# Side-chain substitutions in a minibinder for a thioredoxin-like protein

A protein surface that mixes nonpolar side chains with positively charged arginines poses a chemical problem: a binder must cover the greasy parts without burying charges that have no partner. The target here, a thioredoxin-like fold domain-containing protein, offers such a surface, mostly on helices, to an 80-residue helical minibinder.

Target sequence: MVNKFLMFTKDSCGPCGLVKRYLNALKDHRTEVIEEIQLEDFSDEPIPEENLALAKKYEVTATPVLVVTNSEGKMLGKYTGGMQITQSIRKLFDEYV

Starting binder: SLRDEIDRLIDELERLIRRVRRDPYARELLRKAEEAFRKIKRSVREGKMEDDDVVILLKEAIAYIEIQWRKIRERRRRNQ

The two are predicted to dock like this:
């Protein structure tokens, strides 16, 4: 049973950049469980339909957002905004990883 | 102490923001930096993060703002 950490981002999202820097600076191997779900990138290539479907499923309307799910996709928690993610991430690793 | 280091980093971030405020081409960066600064200070007051994580966050916030501001200034120089 493996819980999923889905971090929804956009390339135009400044706080997403800071969150990524913070997570990298933690030097915590558990950050490897986080899957980034891009909702916008600066290329002209279309965003995968799967990413948009995930955002719709978990009602993600802003970025960054971290959604934690069980292996079946049931939402265990939703953390909106860079500060809420950074305040929560170590405890979430302890609880769900 | 980590508390003394947090105080120094808060002062450093505040000074960086004052410098960015003087750059009219960095208005959006300034708005985002001031918002982040307010949220970090609130997090420190409320004790929602361990002190060593606060140090990491402050260092990364300073580095991020410096990098973004440098890109703005470099783009401006190339366009002259």
């Amino acid at each position: 049973m493996v819980n999923k950490f889905l971090m929804f981002t956009k390339d135009s999202c400044g706080p997403c950049g800071l969150v990524k820097r913070y997570l990298n600076a933690l030097k915590d191997h558990r950050t490897e469980v986080i899957e980034e779900i891009q909702l916008e990138d600066f290329s002209d290539e279309p965003i995968p339909e799967e990413n948009l479907a995930l955002a719709k499923k978990y009602e993600v309307t802003a970025t960054p957002v971290l959604v934690v799910t069980n292996s079946e996709g049931k939402m265990l928690g939703k953390y909106t905004g860079g500060m809420q993610i950074t305040q929560s991430i170590r405890k979430l690793f302890d609880e769900y990883v | 102490s980590l508390r003394d280091e947090i105080d120094r980093l808060i002062d450093e971030l505040e000074r960086l923001i004052r410098r960015v405020r003087r750059d009219p081409y960095a208005r959006e960066l300034l708005r985002k930096a001031e918002e982040a600064f307010r949220k970090i200070k609130r997090s420190v007051r409320e004790g929602k993060m361990e002190d060593d994580d606060v140090v990491i966050l402050l260092k990364e916030a300073i580095a991020y703002i410096e990098i973004q501001w440098r890109k703005i200034r470099e783009r401006r120089r190339r366009n002259q």

Every structure here is predicted, and every outcome is computed from those structures rather than measured. Each step makes a substitution in the current lead, the best binder so far, and is compared with it.

## Step 1: E60Y

E60, on the binder's third helix, lies against target R21 and A25 and forms a salt bridge with R21. Tyrosine here is expected to hurt badly. The variant has no reliable placement on the target, perhaps because a bulky neutral ring cannot replace the charge pair.

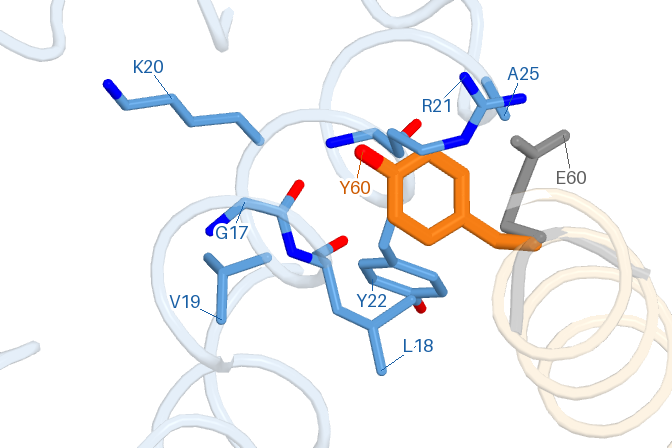
E60Y overlaid on the lead's pose, with the old side chain gray, the new one orange and target residues, including R21 and A25, blue. Only one of the repeated predictions is pictured each time, with dashes for its possible hydrogen bonds; only those that persist from model to model count as bonds in the text.

## Step 2: E60I

Isoleucine replaces the same glutamate beside target R21 and A25. Predicted affinity is far lower, and the docking is uncertain. Isoleucine is smaller than tyrosine, so the lost charge looks a likelier shared cause than bulk.

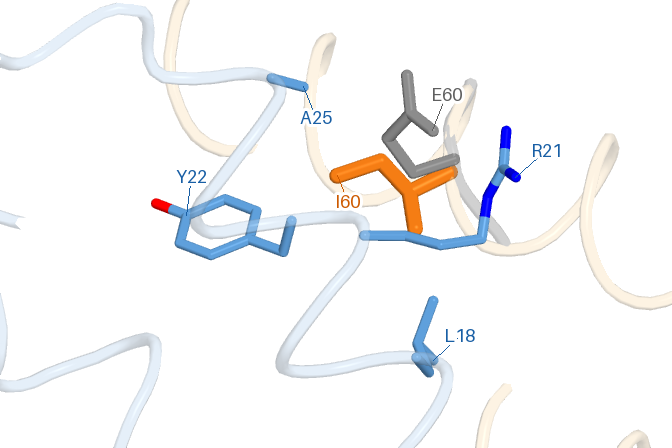
E60I overlaid near target L18, R21, Y22 and A25.

## Step 3: Y64H

Binder Y64, a turn further along helix 3, covers target G17, L18 and R21 and hydrogen-bonds to the backbone of G14. Histidine comes out far behind in the prediction. No trustworthy complex emerges; the shorter, more polar ring may be unable to span this patch.

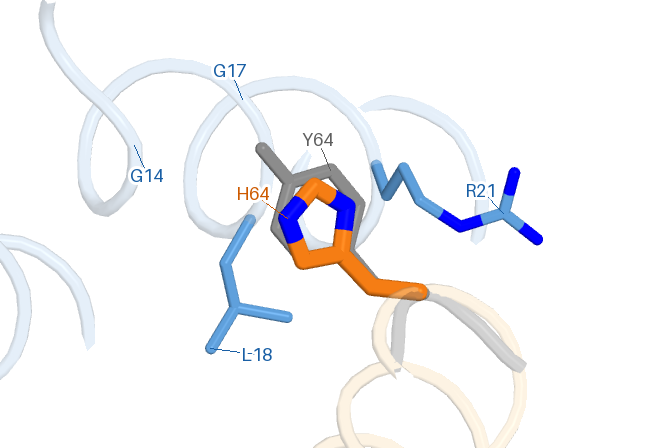
Y64H superimposed beside target G14, G17, L18 and R21.

## Step 4: D53L

Early in helix 3, binder D53 rests against target R90 in a salt bridge. Leucine is predicted to be very damaging, leaving the binder's position unresolved. The charge pair is necessarily lost, but the contacts alone do not establish why the drop is so large.

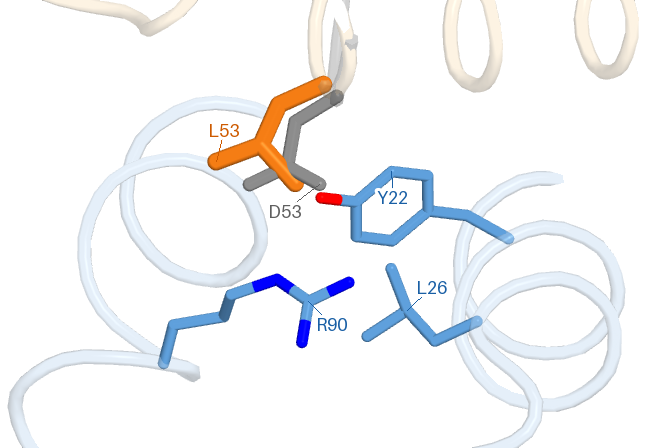
D53L overlaid near target Y22, L26 and R90.

## Step 5: E60R

This substitution reverses the charge of binder E60, the partner of target R21. Predicted affinity falls steeply, with no dependable pose. Losing the acid may be explanation enough, although repulsion between the arginines could add to it.

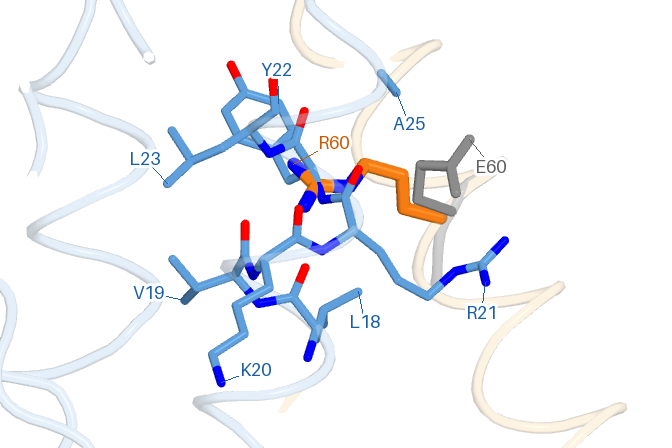
E60R superimposed beside target residues including R21, Y22 and A25.

## Step 6: A63Y

Binder A63, on helix 3, only grazes target R21. Enlarging it to tyrosine is expected to hurt greatly. The model cannot settle on an arrangement, possibly because the ring crowds the space where R21 meets binder E60 and Y64.

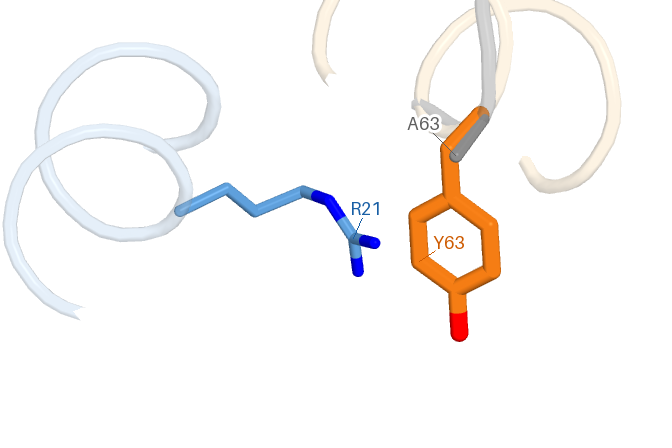
A63Y overlaid next to target R21.

## Step 7: Y64L

Leucine replaces the binder tyrosine that reaches across target G17, L18 and R21 to G14. The variant trails far behind in the prediction, and its pose is doubtful. Together with histidine, this suggests that neither a small ring nor hydrophobicity alone replaces tyrosine's broad face and hydroxyl.

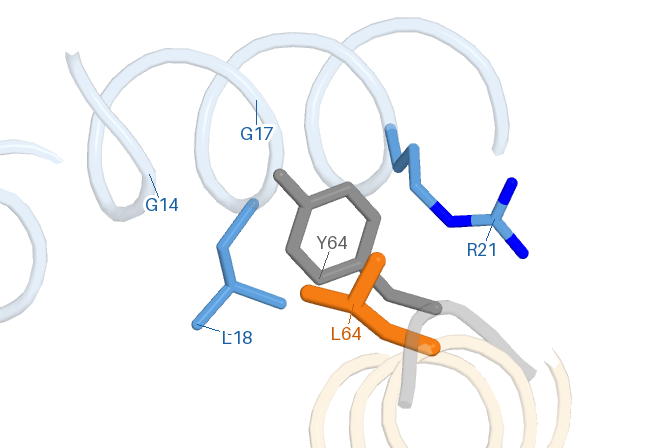
Y64L with target G14, G17, L18 and R21.

## Step 8: L57K

Binder L57, on helix 3, nestles against target Y22 and M83. With lysine, predicted affinity is much lower and no convincing complex forms. Stripping water from a charged amine in this largely nonpolar spot is probably costly. The starting design remains the current lead.

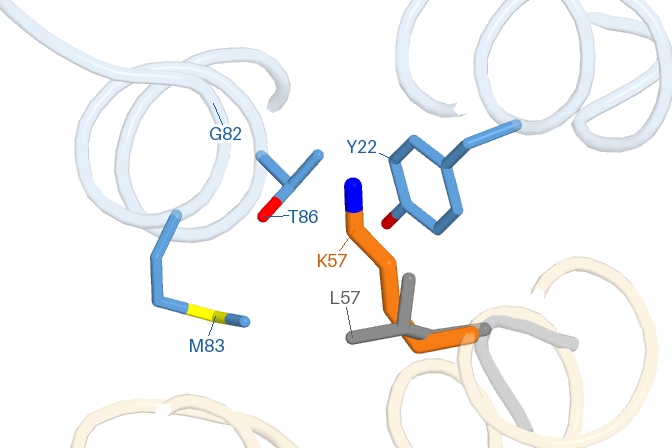
L57K overlaid near target Y22, M83 and T86.

## Step 9: I67E

Binder I67, further along helix 3, makes only glancing contact with target R21. Glutamate is predicted to be advantageous. E67 forms a salt bridge with R21, apparently turning a marginal nonpolar contact into a useful charge pair. I67E is carried forward in the current lead.

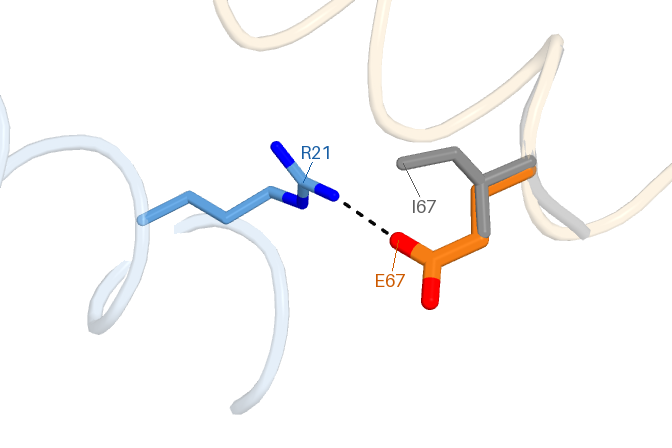
I67E beside target R21.

## Step 10: E60M

With E67 in place, methionine replaces binder E60 against target R21 and A25. This is expected to hurt severely, and the binder has no reliable position. It seems that a flexible neutral chain cannot stand in for this acid, even with another glutamate nearby.

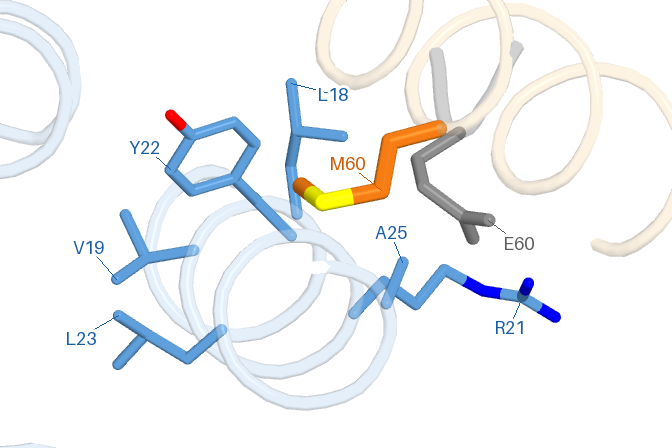
E60M superimposed near target residues including R21, Y22 and A25.

## Step 11: L57K

Lysine again replaces the binder leucine that touches target Y22 and M83, now in the lead carrying E67. It comes out far behind in the prediction, without a credible pose. The added glutamate elsewhere does not seem to offset the cost of burying a charge.

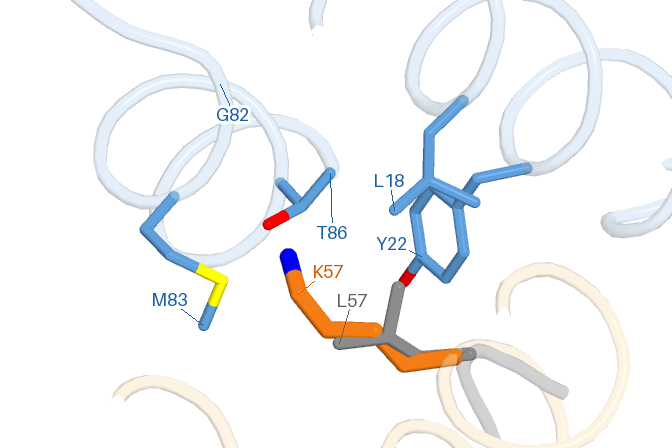
L57K overlaid beside target L18, Y22, M83 and T86.

## Step 12: A36E

A36, on the binder's second helix, has no consistent contact with the target. Predicted affinity is higher with glutamate, and A36E joins I67E in the current lead. E36 merely brushes target P15, so the contacts do not explain the gain.

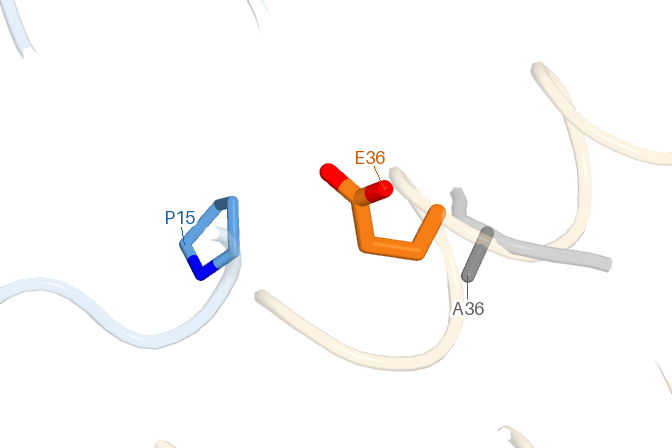
A36E near target P15.

## Step 13: K32F

Binder K32, a turn earlier on helix 2, lightly touches target S12 and G14. Phenylalanine is expected to help. Its ring lies against target G14, P15 and L18, while binder E36 now meets target L18 and binder L57 reaches target T86. An aromatic face probably covers this nonpolar patch better than a charged chain and may help seat the helices. The current lead takes on K32F.

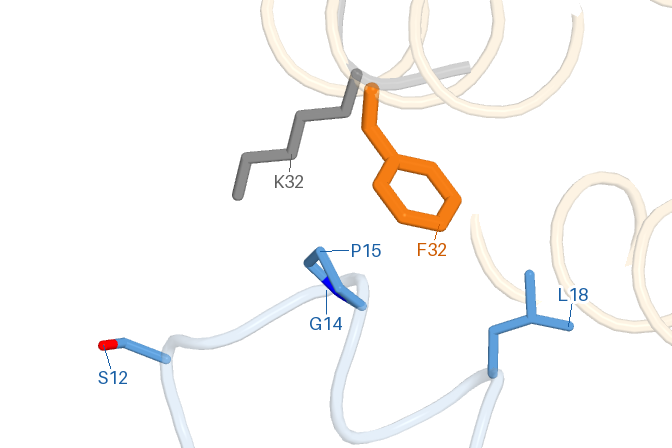
K32F with target S12, G14, P15 and L18.

## Step 14: K48Q

K48, in a binder loop, leans on target Q87. Glutamine is predicted to be tolerated, with no clear gain, and the lead keeps lysine. Q48 holds the same contact, and binder I56 adds one with target L26. The positive charge appears dispensable here.

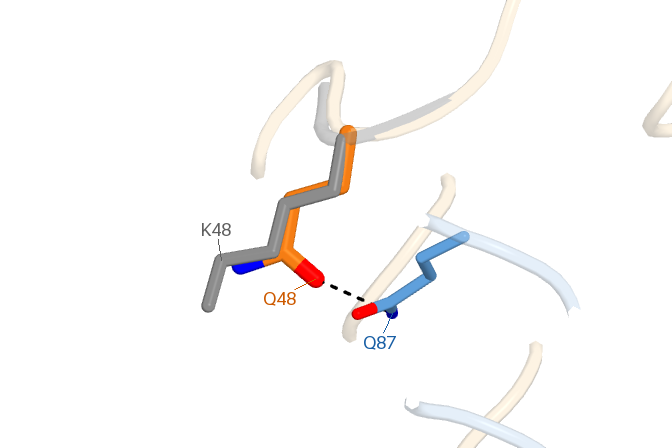
K48Q beside target Q87.

## Step 15: E60W

Tryptophan takes the place of binder E60 at target R21 and A25. It is predicted to be highly damaging, and the docking is again uncertain. Aromatic, branched, flexible and basic replacements all fare poorly, which points to the missing carboxylate as the common cause.

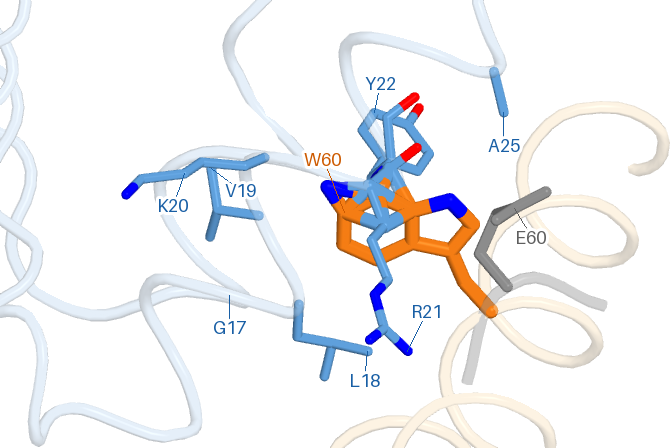
E60W among target residues including L18, R21, Y22 and A25.

## Step 16: I56N

Binder I56, on helix 3, sits against target Y22 and A25. Asparagine lowers predicted affinity and is not kept. N56 retains Y22 but loses A25, suggesting that a polar amide covers this surface less well than a branched hydrocarbon.

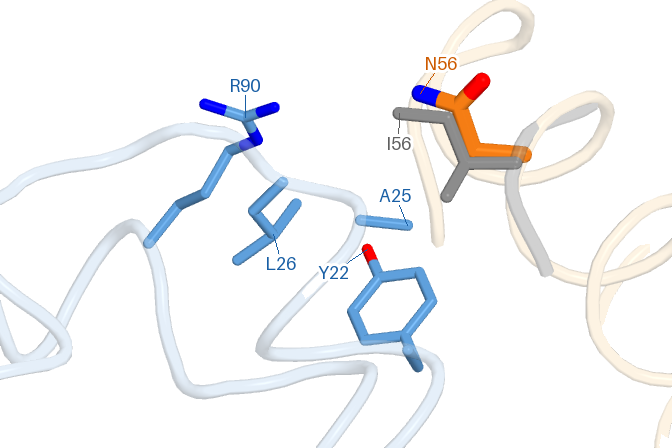
I56N with target Y22, A25, L26 and R90.

## Step 17: D53F

Phenylalanine replaces binder D53, the salt-bridge partner of target R90. The prediction is about level, so the lead is unchanged. F53 lies against target L26 and R90, perhaps trading a charge pair for nonpolar contact.

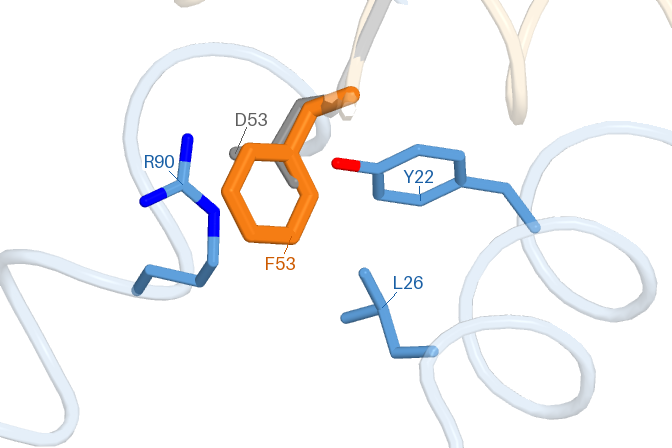
D53F near target Y22, L26 and R90.

## Step 18: D53G

Glycine removes the binder side chain that pairs with target R90. Predicted affinity hardly changes, and D53 stays. G53 only skims target Y22 and R90, but binder E50 and D52 now form salt bridges with R90, and binder I56 reaches target L26. Neighboring acids may therefore compensate. D53L was made in the starting design, so its large penalty could reflect that background rather than a need for aspartate.

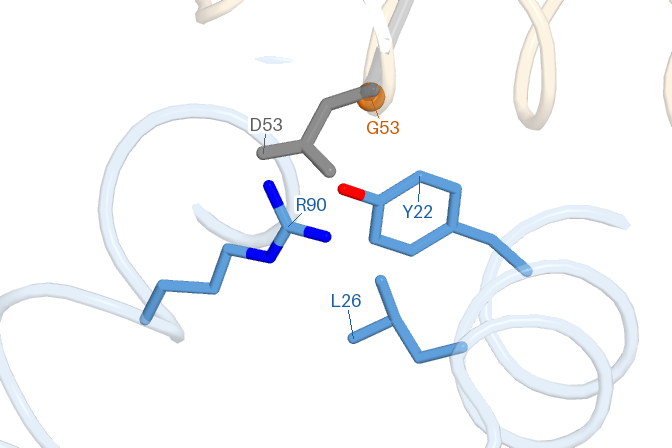
D53G with target Y22, L26 and R90.

## The design with K32F/A36E/I67E

The best design overall carries K32F/A36E/I67E. It comes out far ahead of the start in the prediction, with a confidently modelled interface.

Final binder: SLRDEIDRLIDELERLIRRVRRDPYARELLRFAEEEFRKIKRSVREGKMEDDDVVILLKEAIAYIEEQWRKIRERRRRNQ

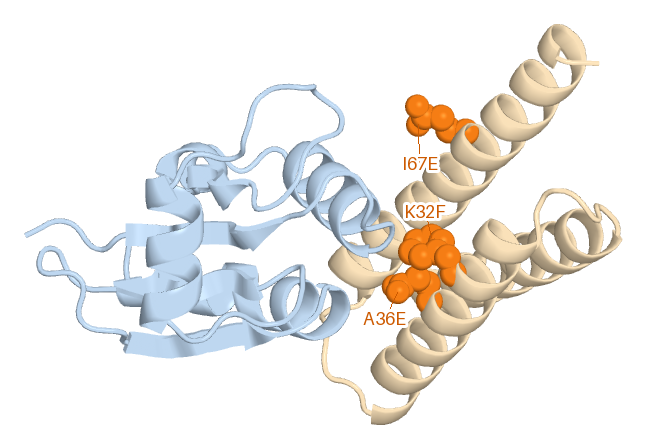
The whole final complex, with the target pale blue, the binder pale orange and the K32F/A36E/I67E side chains as orange spheres.

## What this target wants from a binder

The predictions favor acids facing target R21, with glutamate at binder positions 60 and 67. Along the same helix they favor nonpolar I56 and L57 against target Y22 and its neighbors, and tyrosine at 64 to cover target L18 and reach the G14 backbone. On helix 2, they prefer phenylalanine to lysine at 32, over target P15 and L18, and glutamate to alanine at 36, for unclear reasons.

Binder K39, S43, M49 and A61 complete the modelled interface but are never varied. Position 48 accepts glutamine, and 53 accepts phenylalanine or glycine in the final background, though leucine there fares badly in the starting one.

The predictions disfavor removing the acid at 60, putting lysine at 57 or asparagine at 56, shrinking the tyrosine at 64, and placing a bulky ring at 63.